Scientist: The surface this nanobody covers is a largely helical face of a darcynin family protein from Streptomycetaceae, where hydrophobic and charged side chains mix. Both chains are numbered sequentially, with no antibody scheme.

The target is MTYTILLTCDFAPSWLAFSRAERKRYRAEHVLPVFARHAGRITARFYDSESFHAEFSDLIRLETERLEHYFLLIEELRDCPLLVEGHVELRESFIAVENGYRVIPEAVLGTPTDTAARRSTDKELI

The starting nanobody is QVQLVESGGGLVQPGGSLRLSCAASGISLENTSYGWYRQAPGKQRELVARSRLSGTIKYADSVKGRFTISRDNDKSTVYLQMNSLKPEDTAVYYCNIREYYFRPGRIYQSWGQGTQVTVSS

This is the structural model for those sequences.
Amino acid sequence: MTYTILLTCDFAPSWLAFSRAERKRYRAEHVLPVFARHAGRITARFYDSESFHAEFSDLIRLETERLEHYFLLIEELRDCPLLVEGHVELRESFIAVENGYRVIPEAVLGTPTDTAARRSTDKELI
Amino acid sequence: QVQLVESGGGLVQPGGSLRLSCAASGISLENTSYGWYRQAPGKQRELVARSRLSGTIKYADSVKGRFTISRDNDKSTVYLQMNSLKPEDTAVYYCNIREYYFRPGRIYQSWGQGTQVTVSS
Repeated sequence: MTYTILLTCDFAPSWLAFSRAERKRYRAEHVLPVFARHAGRITARFYDSESFHAEFSDLIRLETERLEHYFLLIEELRDCPLLVEGHVELRESFIAVENGYRVIPEAVLGTPTDTAARRSTDKELI
Repeated sequence: QVQLVESGGGLVQPGGSLRLSCAASGISLENTSYGWYRQAPGKQRELVARSRLSGTIKYADSVKGRFTISRDNDKSTVYLQMNSLKPEDTAVYYCNIREYYFRPGRIYQSWGQGTQVTVSS
């Protein structure tokens, strides 16, 4: 069973006021190591919007087989200075189980069943 | 409904001690992590101490050896013991609790309203 978590990122003016080089260095020193320490347990993909002024992803997609791995990662991530100081806020868009809709066997229905469906979970303010 | 109420702040002389309390109503402290943050005037909020879900305790370098985070599960209360206080510890102190639910998977985060700590002669 694979859990998919979508995190959206809101950038404060204070983050956007840093130089481009400083934002990149901050990410490499404080953010990426957190994901690297969890890489064997969590897959992360980083997505940018076309209006990416922040040198940081607007959306992060996480996948894991156990929610505990996500919880431990987010504990470390939320304590990094970027989030503690309020330069970036993370919002949990949803937590979903891959193929969360019931797959009905073709023999029962006589038609092919959709193989992928996403189910929204409650959003939490962080 | 979860509410966090900090208390125990006040005016103290350098070298003094204070114990902050954060009373958490509406939750059990099991499967939580909890922490203290502070914000001085004109400065960004910073982490002071956190007891993480993993059991690891993190302290800011500036408070190591002087501050201790703890909890009382029976009273649903988180504490910060602050010893050897310095003028640079002057700030509003905020309690933060994260609740982790496994079924369904959810994280809740709550902040207190803050309590003022002033270290001045």

How do they meet?

Colleague: The structures and every effect on binding come from computation, not experiment. The binder's L53, Y100, F102 and I107 gather around target F71. Binder R50 and R98 form salt bridges with target E75, and R98 also pairs with D79. Framework residues reach target V84 and E85. This design is the baseline until a round betters it.

Scientist: What does Q to K at position 109, in CDR3, do?

Colleague: The modelled interface deteriorates sharply. Q109 only grazes target R78, and the variant has no reliable placement. Repulsion between lysine and R78 is possible, but there are no trustworthy contacts to confirm it.

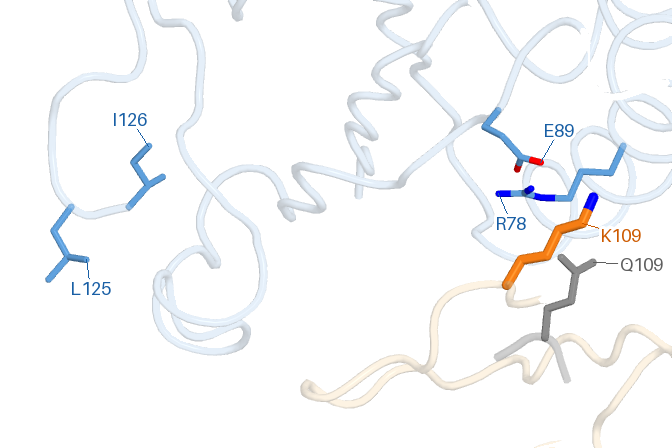
Q to K at position 109 near target R78 and E89, with the old side chain gray, the new one orange and target residues blue. These views use one predicted model apiece and draw its polar contacts as dashes; a bond that most other predictions lack is treated as absent in the text.

Scientist: And Y to S at position 100, also in CDR3?

Colleague: The modelled interface deteriorates badly. Y100 lies against target F71 and E75 and hydrogen-bonds to E75. Serine keeps a hydroxyl but is probably too short for either job, and no dependable pose emerges.

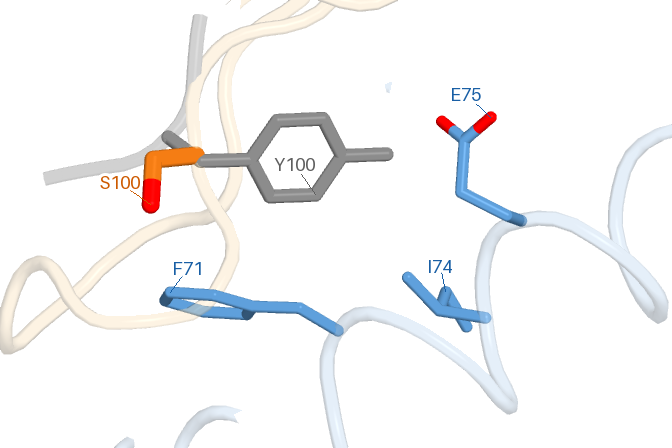
Y to S at position 100, laid onto the earlier pose, with target F71, I74 and E75.

Scientist: What about Y to L at position 100?

Colleague: Again the modelled interface deteriorates greatly, leaving the pose uncertain. Leucine offers hydrophobic bulk without the ring or hydroxyl, so greasiness alone seems insufficient beside target F71.

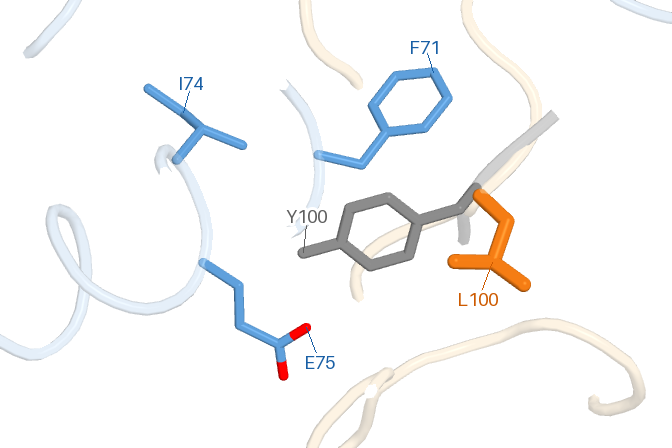
Y to L at position 100, with target F71, I74 and E75.

Scientist: Next come S to R at position 33, in CDR1, and R to K at position 52, in CDR2.

Colleague: The modelled interface deteriorates steeply. S33 hydrogen-bonds to target E75, while R52 skims E75, E76 and D79. Arginine may crowd the space serine fills, but with paired edits and no credible pose, the cause stays open.

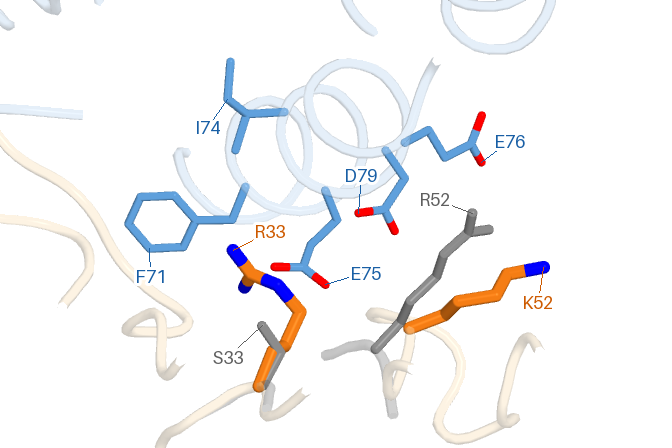
S to R at position 33 and R to K at position 52, laid onto the earlier pose, with target E75, E76 and D79.

Scientist: How about Y to L at position 100 with Y to F at position 108, both in CDR3?

Colleague: The modelled interface deteriorates heavily, without a settled pose. Y108 has no lasting contact with the target, and phenylalanine there does not offset the loss already seen with L100.

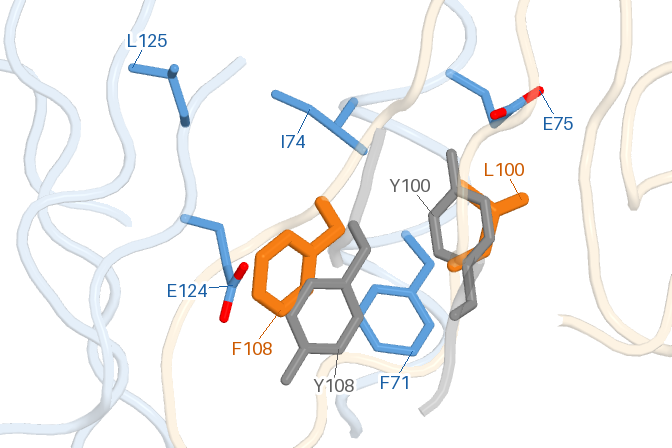
Y to L at position 100 and Y to F at position 108, laid onto the earlier pose, with target F71, E75 and E124.

Scientist: And S to G at position 33 with F to Y at position 102, in CDR3?

Colleague: The modelled interface deteriorates severely, and the binder cannot be placed reliably. Glycine lacks the hydroxyl that bonds to target E75. Tyrosine adds one where F102 rests on target L67, E68 and F71. Either could be responsible.

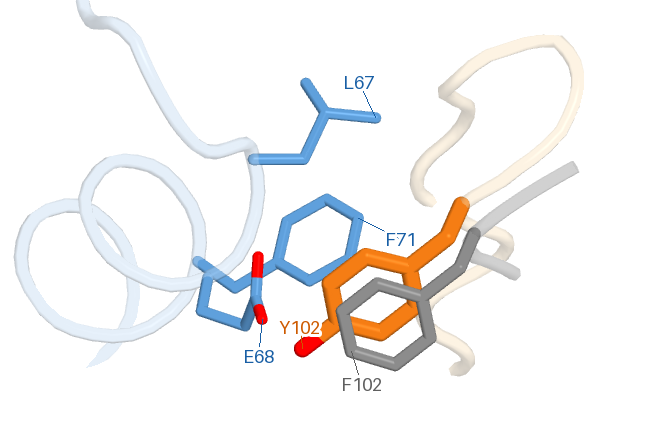
F to Y at position 102, laid onto the earlier pose, with target L67, E68 and F71.

Scientist: What follows from Y to M at position 100 with Y to K at position 108?

Colleague: The modelled interface deteriorates by a wide margin, with no firm pose. Flexible methionine may be a poor substitute for a flat ring against target F71, though the lysine's share is unknown.

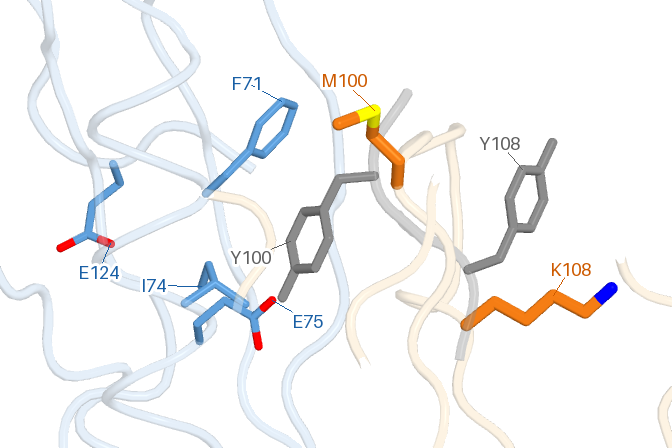
Y to M at position 100 and Y to K at position 108, with target F71, E75 and E124.

Scientist: And Y to F at position 100 with Y to R at position 108?

Colleague: The modelled interface improves, and both edits enter the baseline. F100 still sits against target F71 and E75, without the hydrogen bond, while R108 makes no persistent contact. The binder shifts, and its I107 gains packing and a backbone hydrogen bond with target E92. Neither edit can take sole credit, but the series suggests position 100 needs the ring more than the hydroxyl.

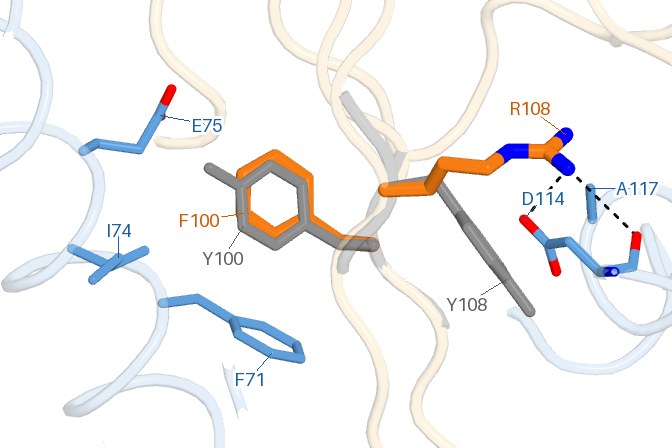
Y to F at position 100 and Y to R at position 108, the old binder laid onto the new pose, with target F71, I74 and E75.

Scientist: What about R to H at position 98, in CDR3, with F to L at position 102?

Colleague: The modelled interface deteriorates. H98 touches and hydrogen-bonds to target R78 but loses arginine's salt bridges to E75 and D79. L102 keeps target F71 and lets go of L67. The pose moves, and binder I107 leaves target Y70 and F71. Thinner hydrophobic coverage may matter as much as the lost charge.

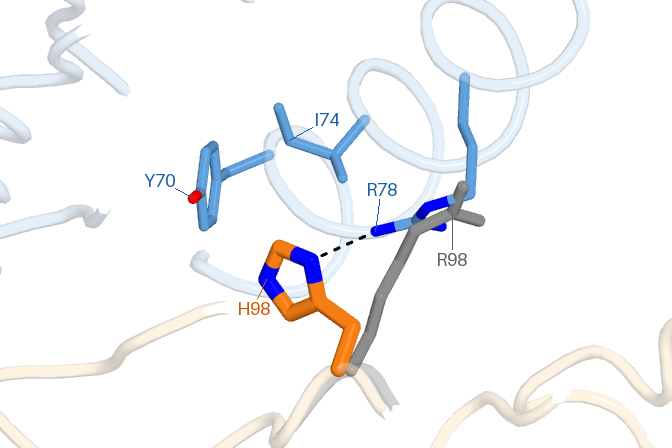
R to H at position 98, the old binder laid onto the new pose, with target Y70, I74 and R78.

Scientist: In CDR2, what do L to Y at position 53 and S to K at position 54 do?

Colleague: The modelled interface deteriorates drastically. Y53 keeps leucine's contact with target F71 and backbone bond to E75, adding E68 and L72. K54, like the serine, hardly meets the target. But the binder shifts, pulling F100 off target F71, I107 off Y70 and R45 off V84. The new contacts apparently cost more valuable ones.

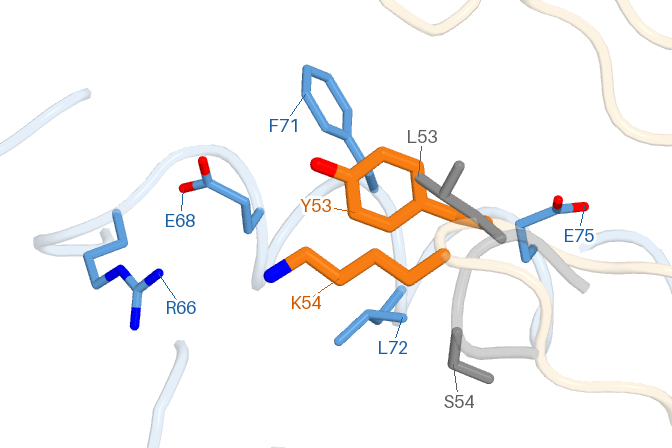
L to Y at position 53 and S to K at position 54, with target E68, F71, L72 and E75.

Scientist: And L to M at position 53 with R to L at position 103, in CDR3?

Colleague: Here the modelled interface deteriorates. In a shifted pose, M53 retains the backbone bond to target E75 but loses F71, a plausible cause. Position 103 goes from no stable contact to merely brushing target S93.

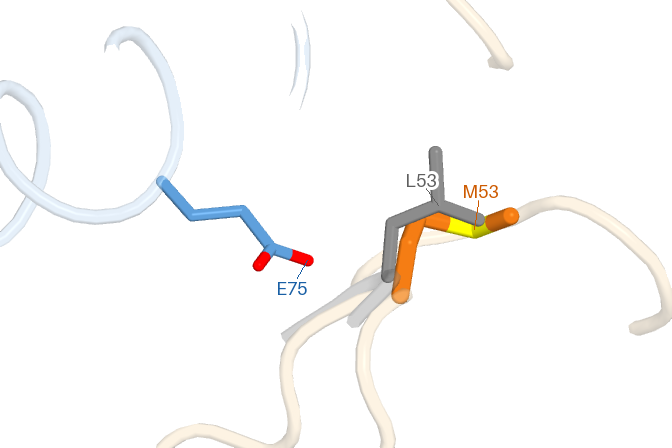
L to M at position 53, the old binder laid onto the new pose, with target E75.

Scientist: What about G to P at position 105 with I to V at position 107, both in CDR3?

Colleague: The modelled interface improves, and the pair joins the baseline. Glycine scarcely reaches target L67 and I95, whereas proline nestles against L67 and F94 and may stiffen the loop. The smaller V107 keeps target F71 and I74 but gives up Y70 and E92. Elsewhere, binder R45 gains packing on target V84. The edits' separate contributions are unknown.

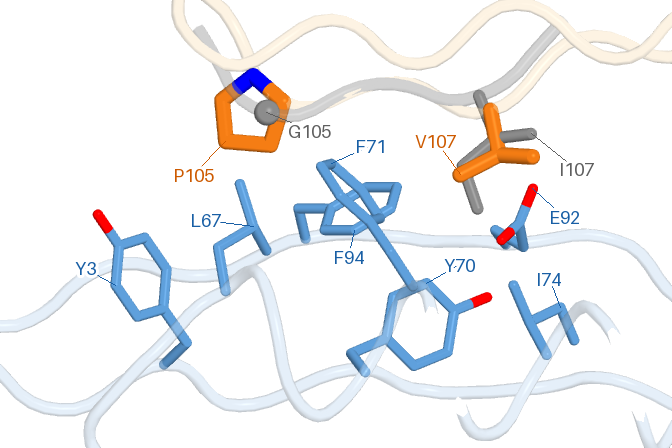
G to P at position 105 and I to V at position 107, with target L67, F71, I74 and F94.

Scientist: And R to W at position 98?

Colleague: The modelled interface improves, so W98 is carried forward. The salt bridges to target E75 and D79 go, but tryptophan lies against both I74 and R78. Its broad ring probably suits that hydrophobic side chain and the neighbouring arginine. As the pose adjusts, binder R50 pairs with target D79, and R45 gains contacts with L83 and E85.

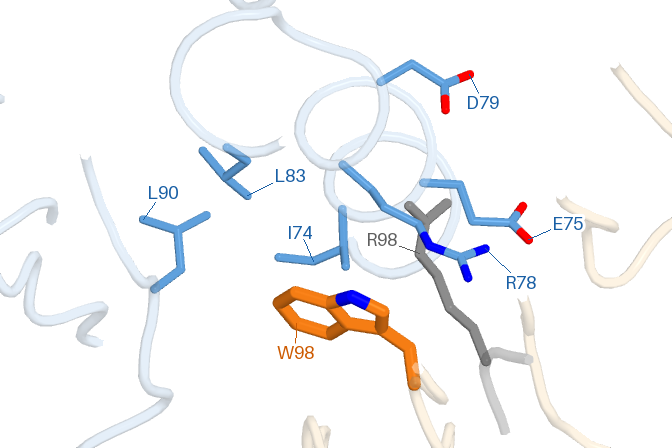
R to W at position 98, with target I74, E75, R78 and D79.

Scientist: Back in CDR2, what does R to Y at position 52 do?

Colleague: The modelled interface deteriorates dramatically. In this baseline, R52 touches target E75, hydrogen-bonds to its backbone and forms a salt bridge with D79. Tyrosine touches both and hydrogen-bonds to D79, but loses the backbone bond and the charge pairing. This acidic spot seems to favor a positive partner.

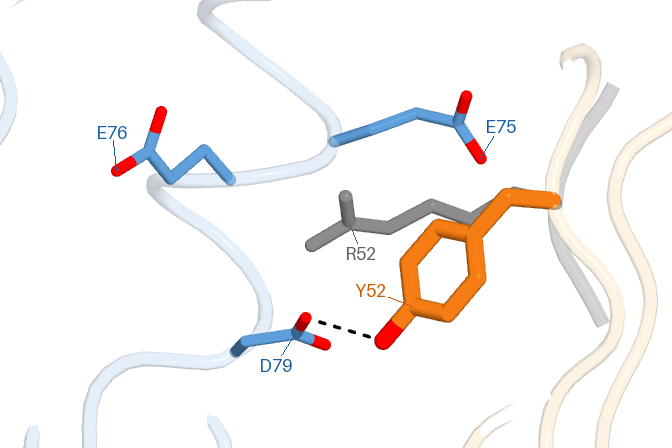
R to Y at position 52, with target E75, E76 and D79.

Scientist: And R to P at position 52?

Colleague: The modelled interface deteriorates a great deal. Proline only grazes target E75 and offers D79 nothing, and binder L53 loses its packing on E75. That too suggests arginine's reach and charge matter.

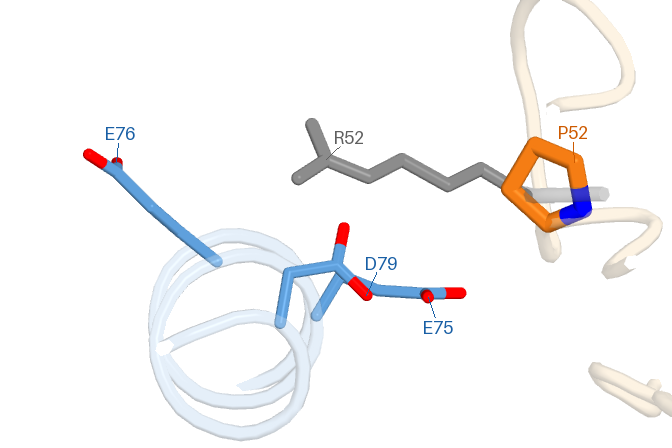
R to P at position 52, with target E75, E76 and D79.

Scientist: What about W to D at position 98?

Colleague: The modelled interface deteriorates sharply. Aspartate forms a salt bridge with target R78 but abandons I74, and binder R45 loses its hold on target L83 and E85. The charge pair apparently cannot replace the ring's coverage.

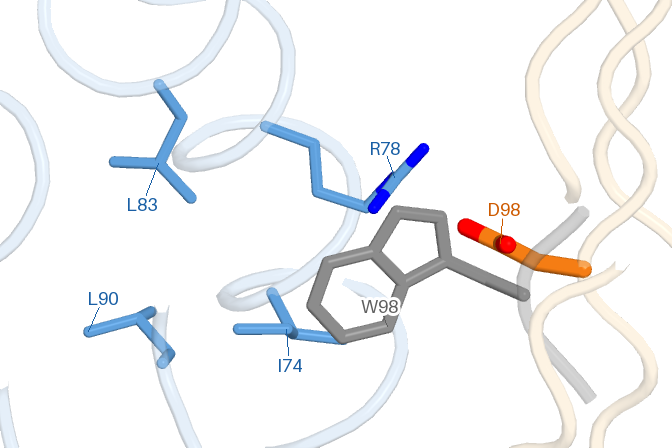
W to D at position 98, with target I74 and R78.

Scientist: And W to V at position 98?

Colleague: The modelled interface deteriorates, though less than with aspartate. Valine touches target R78, but both it and binder F100 lose I74, and a new hydrogen bond from binder Q109 to R78 does not compensate. Size seems to count alongside hydrophobicity.

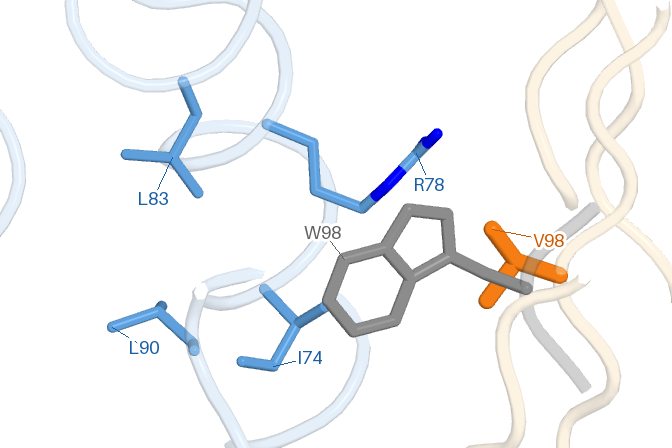
W to V at position 98, with target I74 and R78.

Scientist: Which design comes out best overall?

Colleague: The one carrying W98, F100, P105, V107 and R108. Its modelled interface improves greatly over the start and is predicted with confidence.

Its sequence is QVQLVESGGGLVQPGGSLRLSCAASGISLENTSYGWYRQAPGKQRELVARSRLSGTIKYADSVKGRFTISRDNDKSTVYLQMNSLKPEDTAVYYCNIWEFYFRPPRVRQSWGQGTQVTVSS

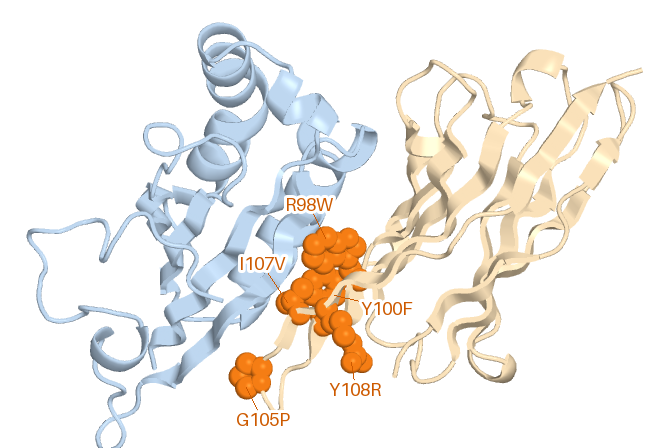
The whole final complex, with the target pale blue, the binder pale orange and side chains that differ from the start as orange spheres.

Scientist: So what does this target want from a binder?

Colleague: The predictions favor hydrophobic cover over target L67, Y70, F71 and I74, supplied by binder L53, F100, F102, P105 and V107. Position 100 appears to need an aromatic ring, and position 98 does best with tryptophan spanning target I74 and R78. Target E75 and D79 suit polar and positive partners, notably binder S33, R50 and R52, while framework R45 holds the edge at target L83 to E89. The predictions disfavor non-aromatic residues at 100, small ones at 98, loss of arginine at 52, lysine at 109, and new contacts that pull the binder off target F71.